A single phenylalanine sits among the leucines, isoleucines and charged side chains of the helical site we are looking at. It belongs to our target, a bacterial MucB/RseB N-terminal domain-containing protein.

The target: MGKIDYQALREAAQNYQSTLAWYQATPDSPNAERDCDAALAAFKRHIRHREADIIADLLDGLEEAKSQLNEQREYYEGVISDGSKRIAELEAREVQLPTRYDLRYGHPINADERHVMIPKENGSWLYLIDLEHALRVAGIRIKGE

The starting two-helix minibinder: SKKELEEYIEILEILQKKMKELQKALAENEKQGAKAGKASPDPEKVRREFAELAAEINSVLDRFSILIIYYKALVEEEKKKQ

The two are predicted to dock like this:
């Protein structure tokens, strides 16, 4: 079977469409009608006796596109499913908050100390070591270690 | 027939839509996986594979469109004979 020259087919179709547009714009022009008729004849010659071959080639292309998409879909849907399961496992993790503190300027028993950390339910301060411990207990790895 | 060709074009456009939806879902999955520190497929390879499939689908669509132009021309030619 000879190879189908789709570039030649496209050019013939484009020429026909161009001459058709001119003929439609100037229908009384014998030149416009003649050029359109010639372009159609040329377009028909490119397809003549090859219509079944062209249709079969296009149907093969359609089936190949369907097959490639299905193959990619099956593979990547598996990747997505594995990722969704892992994310659900991570989202189910809870971090138990460590003790919170309030930083107060203490009344010093020792004149060298000016601030103390006082446990307070809604305090704004944490000890770094307590936070690190809470993250490790939750299974969260601390970057830079 | 022209009707059959238009149905094949519709199938190809549906394939394009499904491909884009899969690509979006994969990108969102990789975004969430990156936050969790999970290794994910090479993004450039994934993008290239989808771009190649999109180009192939567009090429087939263009070729079907050529046949539609041809059958429209045959219908118009038959009308002139009457």
């Amino acid at each position: 079977m000879g190879k189908i020259d789709y570039q030649a087919l496209r050019e013939a179709a484009q020429n026909y469409q161009s001459t058709l547009a001119w003929y439609q714009a100037t229908p009384d022009s014998p030149n416009a009608e003649r050029d359109c008729d010639a372009a159609l004849a040329a377009f028909k010659r490119h397809i003549r006796h090859r219509e079944a071959d062209i249709i079969a080639d296009l149907l093969d292309g359609l089936e190949e596109a369907k097959s490639q998409l299905n193959e990619q879909r099956e593979y990547y849907e598996g990747v997505i499913s594995d990722g969704s399961k892992r994310i659900a496992e991570l989202e189910a993790r809870e971090v138990q908050l460590p003790t919170r503190y309030d930083l107060r300027y203490g009344h010093p028993i020792n004149a060298d100390e000016r601030h103390v950390m006082i446990p307070k339910e809604n305090g704004s301060w944490l000890y770094l070591i307590d936070l690190e411990h809470a993250l490790r207990v939750a299974g969260i790895r601390i970057k830079g270690e | 027939s022209k009707k059959e060709l238009e149905e094949y074009i519709e199938i190809l456009e549906i394939l394009q839509k499904k491909m884009k939806e899969l690509q979006k879902a994969l990108a969102e999955n990789e975004k969430q996986g990156a936050k969790a520190g999970k290794a994910s497929p090479d993004p450039e390879k994934v993008r290239r594979e989808f771009a190649e499939l999109a180009a192939e689908i567009n090429s087939v669509l263009d070729r079907f469109s050529i046949l539609i132009i041809y059958y429209k021309a045959l219908v118009e030619e038959e009308k002139k004979k009457q």

Every structure and outcome here is computed, and none is measured. Mutated residues are always the binder's, and the partners they touch are the target's.

## Candidate 1

We begin with valine in place of Asn29 and isoleucine in place of Tyr70. Asn29 hydrogen-bonds to the target's Ile80 backbone; Tyr70 rests against Phe43, Lys44 and Ile47 and hydrogen-bonds to Glu51. Predicted binding is far worse than for the starting design. No reliable pose emerges, though neither new side chain could donate those hydrogen bonds.

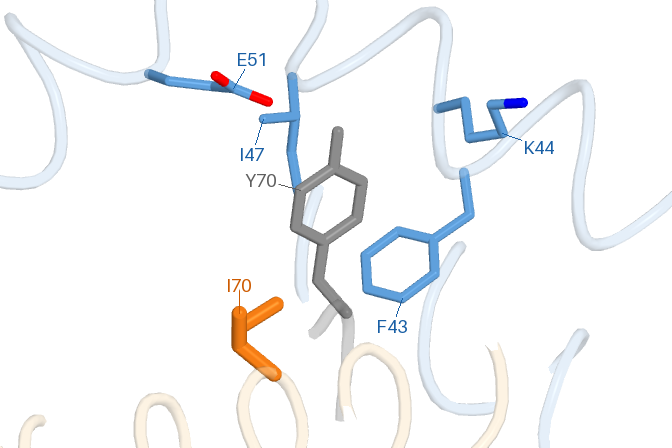
Isoleucine (orange) in place of Tyr70 (gray), overlaid on the earlier pose, with target Phe43, Lys44, Ile47 and Glu51 (blue). Here and below, any dashes link polar atoms that lie close in one sampled model; the discussion ignores those that don't recur across predictions.

## Candidate 2

Next come tryptophan in place of Asp62, which salt-bridges to target Arg10, and valine in place of Tyr70. Predicted affinity falls steeply. The pose is again uncertain; losing the charge pair or the ring could be responsible.

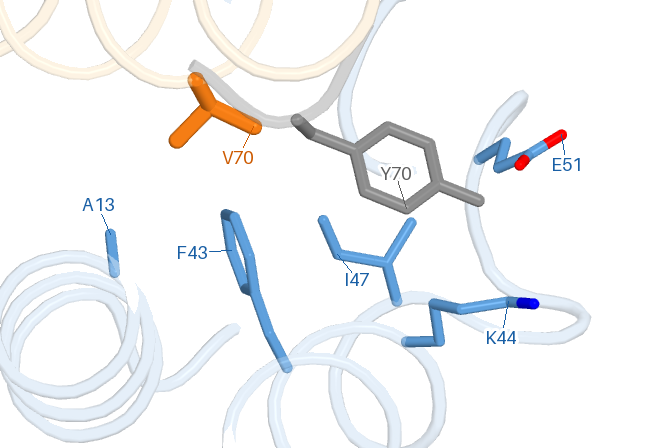
Valine at 70, overlaid on the earlier pose, near target Phe43, Ile47 and Glu51.

## Candidate 3

Now take glutamine in place of Lys38, phenylalanine in place of Tyr70 and leucine in place of Ala73. Lys38 touches target Arg86, and Ala73 touches Tyr16. The modelled association is strongly disfavored, with no dependable pose. Tyrosine's hydroxyl may matter, or leucine may crowd Tyr16.

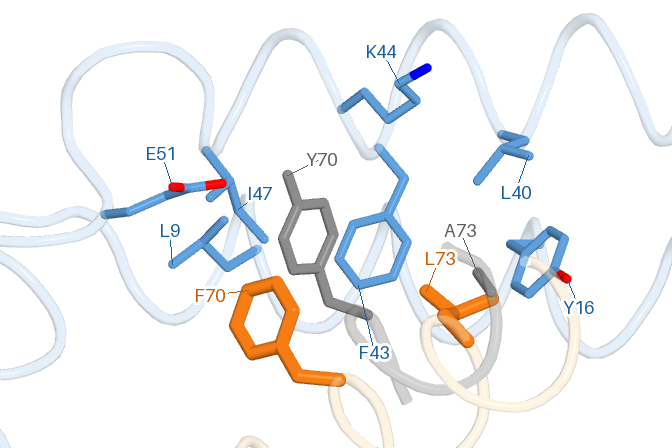
Phenylalanine at 70 and leucine at 73, overlaid on the earlier pose, near target Tyr16, Phe43 and Glu51.

## Candidate 4

Here we put glutamate in place of both Ile14 and Gln23, neither in steady contact with the target. The binder is predicted to bind better and becomes the running best. The glutamates make no steady contact either, so contacts don't explain the gain.

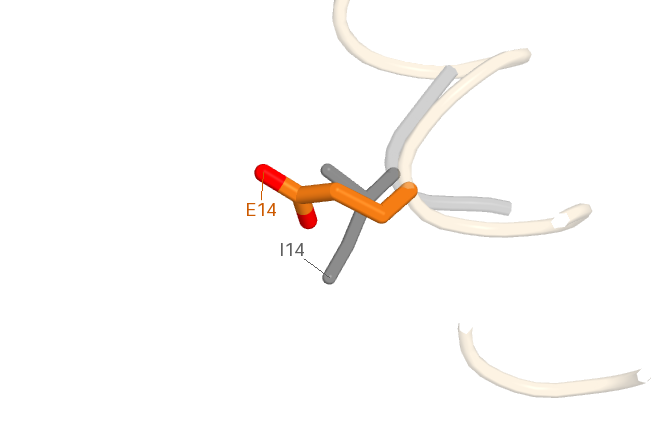
Glutamate at 14, with no target residue close enough to draw.

## Candidate 5

Consider arginine in place of Glu56, currently without a steady partner, and phenylalanine in place of Leu67, which meets target Ile54 and Leu58. Predicted affinity holds, so the running best stays. Arg56 salt-bridges to Glu64 and Phe67 additionally reaches Ile47, Glu51 and Ile55, but packing lost elsewhere may offset this.

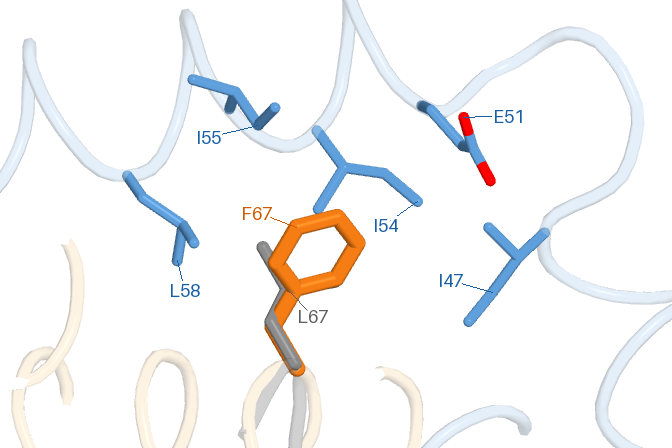
Phenylalanine at 67 among target Ile47, Glu51, Ile54, Ile55 and Leu58.

## Candidate 6

Now we have lysine in place of Arg63, which lies against target Tyr6 and Leu58, and glutamate in place of Leu74, which grazes Lys44. Binding should weaken, by the prediction. Lys63 keeps the same partners and Glu74 pairs with Lys44, but binder Ile69 loses target Ala13. Apparently a new salt bridge guarantees nothing.

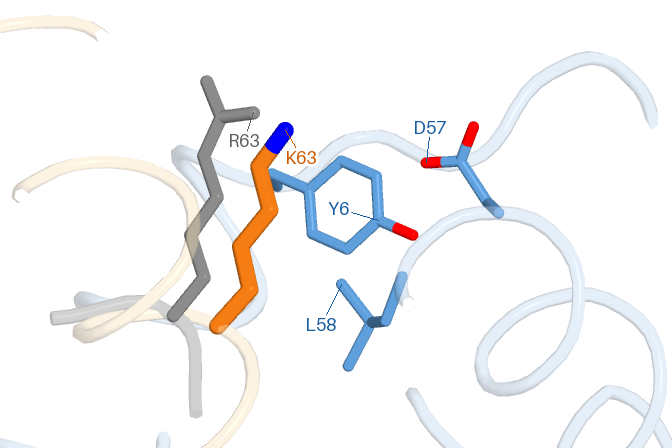
Lysine at 63 beside target Tyr6, Asp57 and Leu58.

## Candidate 7

This candidate has valine in place of Leu15, glycine in place of Ala36 and alanine in place of Ile57. Leu15 contacts target Ala65, Lys66 and Leu69; Ala36 brushes Ile87 and Leu90, and Ile57 brushes Ala65. Predicted binding is far worse. The pose shifts, Val15 meets Leu62, and the other two lose contact. Smaller side chains may leave the helices poorly supported.

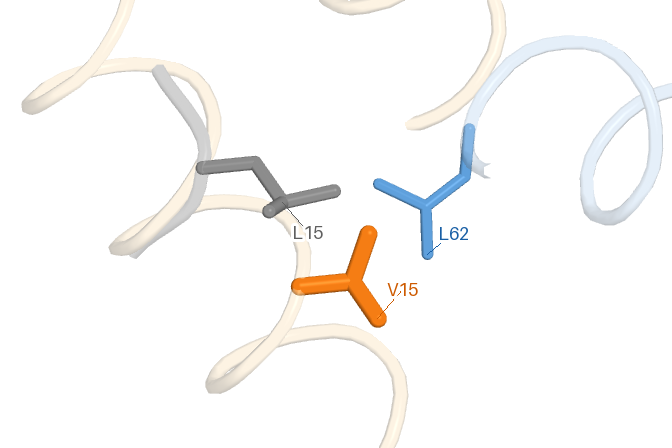
Valine at 15 near target Leu62, with the old binder overlaid on the new pose.

## Candidate 8

We try glutamine in place of Asn29, which touches target Ile80, and isoleucine in place of Val46, which touches Tyr76. Predicted affinity falls. Both keep their partners, and Gln29 adds Gly83 and a hydrogen bond to Ser84, so the contacts leave the loss unexplained.

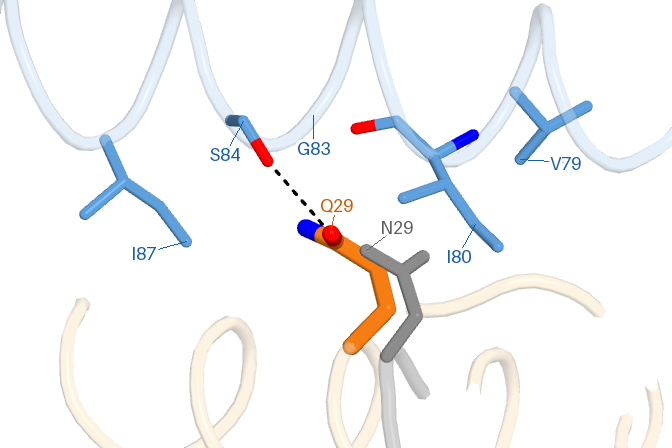
Glutamine at 29 near target Ile80, Gly83 and Ser84.

## Candidate 9

Next are valine in place of Ala25, which skims target Ile80, and threonine in place of Val46, Tyr76's neighbor. The modelled association is favored, giving a new running best. The pose shifts: Val25 settles on Leu69, Thr46 only grazes Tyr76, and binder Leu15 and Met19 now meet target Leu59 and Leu62. This repositioning may suit the hydrophobic surface better.

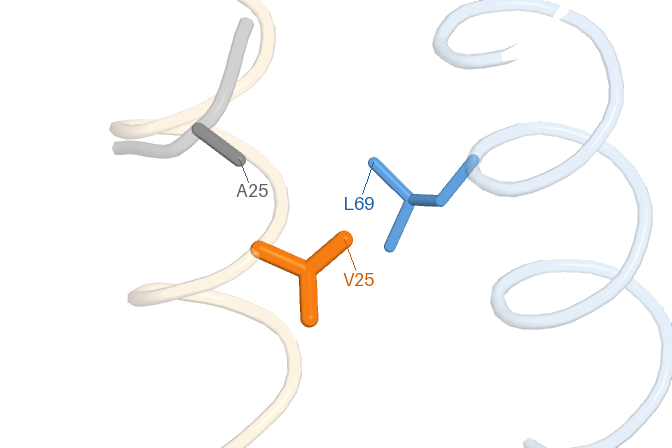
Valine at 25 against target Leu69, with the old binder overlaid on the new pose.

## Candidate 10

Take phenylalanine in place of Leu22, now against target Ala65, Lys66 and Leu69, and histidine in place of Tyr70, still in its pocket by Phe43. The binder is expected to bind worse. Phe22 adds Leu62; His70 keeps the Glu51 hydrogen bond but loses Lys44. The smaller ring may fill the pocket less well, although Phe22 could share the blame.

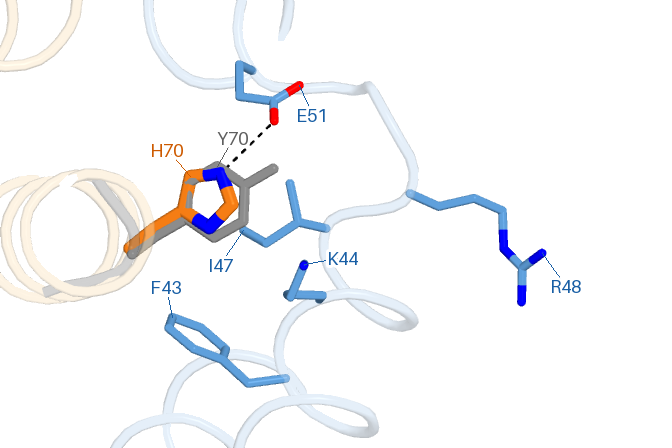
Histidine at 70 among target Phe43, Lys44, Ile47 and Glu51.

## Candidate 11

Here are methionine in place of Gly33, isoleucine in place of Lys35 and phenylalanine in place of Glu56. Gly33 grazes target Tyr76, Lys35 rests on Ile80, and Glu56 grazes Gln68. Predicted affinity rises, and we carry all three forward. Met33 has no steady contact, Ile35 skims Ile80, and Phe56 lies on Glu64 and Ala65. Replacing an acid near Glu64 with a packing ring may help, but no variant isolates it.

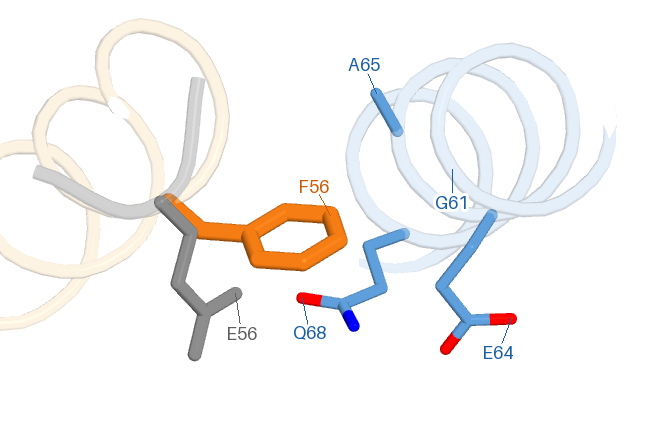
Phenylalanine at 56 near target Gly61, Glu64, Ala65 and Gln68.

## Candidate 12

Now come arginine in place of Glu4, serine in place of Asp62 and lysine in place of Leu74. Glu4 has no steady partner, Asp62 pairs with target Arg10, and Leu74 brushes Lys44. Predicted binding should persist unchanged, leaving the running best in place. Ser62 hydrogen-bonds to Arg10, perhaps standing in for the salt bridge; the other contacts are as before.

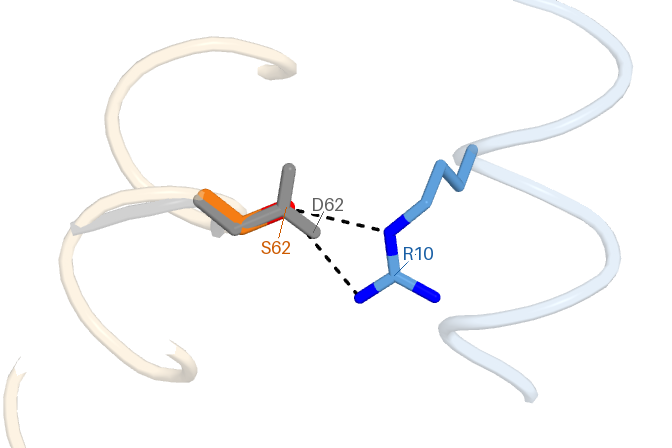
Serine at 62 beside target Arg10.

## Candidate 13

We put arginine in place of Lys18, leucine in place of Val25 and glutamate in place of Asp62. These touch target Leu59 and Leu62, Ala65 and Leu69, and Arg10, respectively. Predicted binding is equivalent, so none is kept. Arg18 retains its partners but nears the like-charged Lys66, Leu25 trades Ala65 for Lys66, and Glu62 keeps the salt bridge. The chemistry changes little.

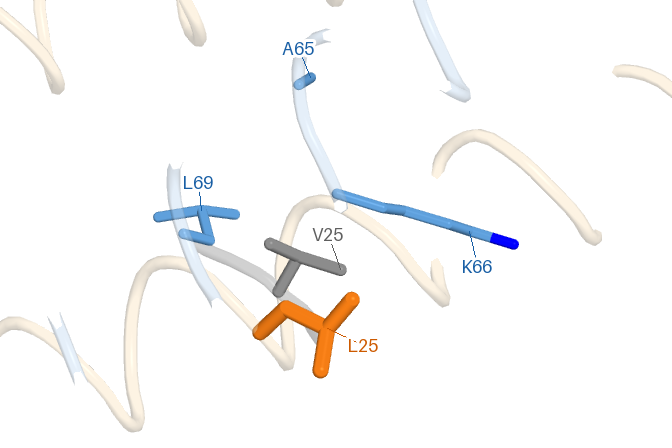
Leucine at 25 near target Ala65, Lys66 and Leu69.

## Candidate 14

Consider alanine in place of Val25, leucine in place of Ala36 and tyrosine in place of Ile66. Val25 covers target Ala65 and Leu69, Ala36 meets Tyr76, and Ile66 meets Leu9, Arg10 and Phe43. Predicted affinity stays level, and we keep the running best. Leu36 adds Glu77 and Ile80, Tyr66 trades Phe43 for Ala13, Ala25 only skims Leu69, and binder Asp62 loses Arg10. Gains and losses may cancel.

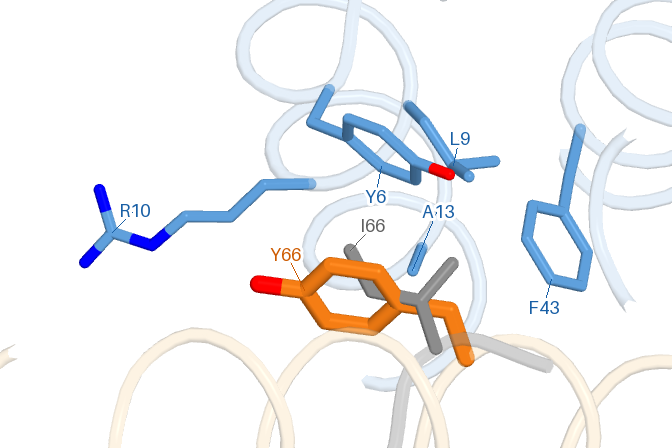
Tyrosine at 66 among target Leu9, Arg10, Ala13 and Phe43.

## Candidate 15

Next we have methionine in place of Phe64 and glutamine in place of Leu67. Both old residues touch target Leu58, and Leu67 also reaches Ile47, Ile54 and Ile55. The modelled association is on par with the running best, which stays. Met64 keeps Leu58, and Gln67 keeps Ile54 and Leu58, suggesting some tolerance here.

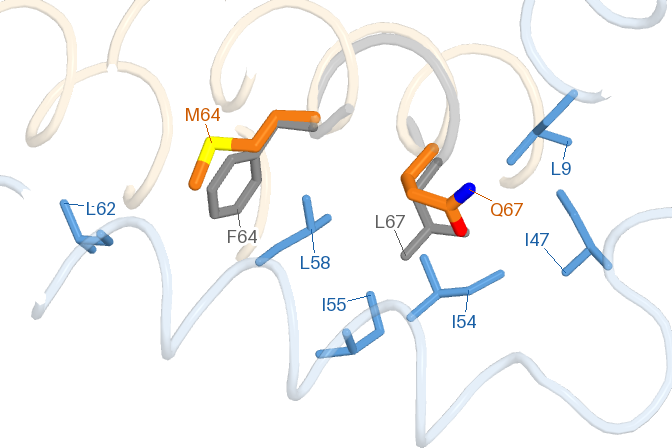
Methionine at 64 and glutamine at 67 near target Ile54 and Leu58.

## Candidate 16

Here is isoleucine in place of Glu14, which has no steady partner, with lysine in place of Gln32, which touches target Arg73. The binder is expected to bind about the same and is not adopted. Ile14 stays out of contact. Lys32 adds a salt bridge to target Glu77, perhaps offset as binder Ala36 and Thr46 lose Tyr76.

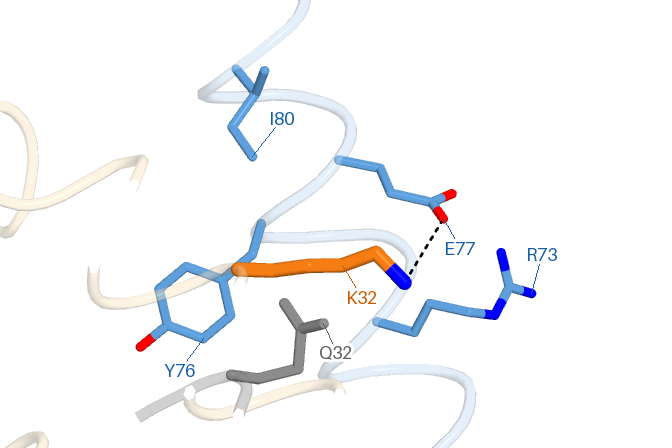
Lysine at 32 near target Arg73 and Glu77, with the old binder overlaid on the new pose.

## Candidate 17

Now take leucine in place of Glu10, lysine in place of Met19 and glutamate in place of Asp62. Only Asp62 has a steady partner, target Arg10. Predicted affinity holds, and the running best stands. Glu62 preserves the salt bridge and the others stay out of contact, which likely explains the tie.

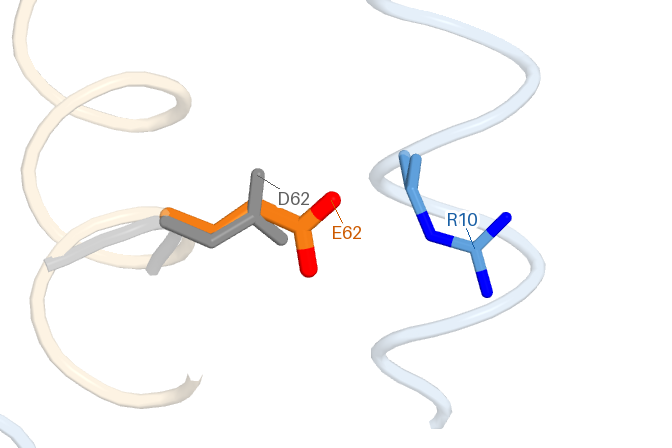
Glutamate at 62 beside target Arg10.

## What this target wants

The overall best is candidate 11, predicted to bind far better than the start, with a confidently modelled interface. It carries Glu14, Glu23, Val25, Met33, Ile35, Thr46 and Phe56.

Its sequence: SKKELEEYIEILEELQKKMKELEKVLAENEKQMAIAGKASPDPEKTRREFAELAAFINSVLDRFSILIIYYKALVEEEKKKQ

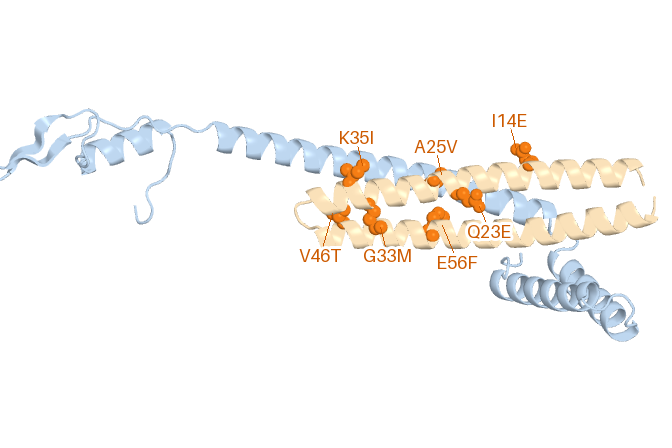
The final complex, target pale blue and binder pale orange, with mutated side chains as orange spheres.

The predictions favor keeping binder Tyr70, its ring against target Phe43, Lys44 and Ile47 and its hydroxyl at Glu51. Every candidate replacing it fares worse, though always alongside other mutations. Around it, the favored design has hydrophobic side chains at 64, 66 and 67, covering target Leu9, Phe43, Ile54 and Leu58, with some latitude in their identity. It also keeps Arg63 by target Asp57 and a small Ala73 by Tyr16. At 62, aspartate, glutamate and serine all appear acceptable against target Arg10.

Further along, the predictions favor nonpolar packing: binder Phe56 on target Glu64 and Ala65, Leu22 on Leu62, Val25 and Leu53 on Leu69, and Phe50 on Tyr76. They argue against shrinking several first- and second-helix side chains at once, and against counting on extra salt bridges, which bring no predicted gain in candidates 5, 6 or 16.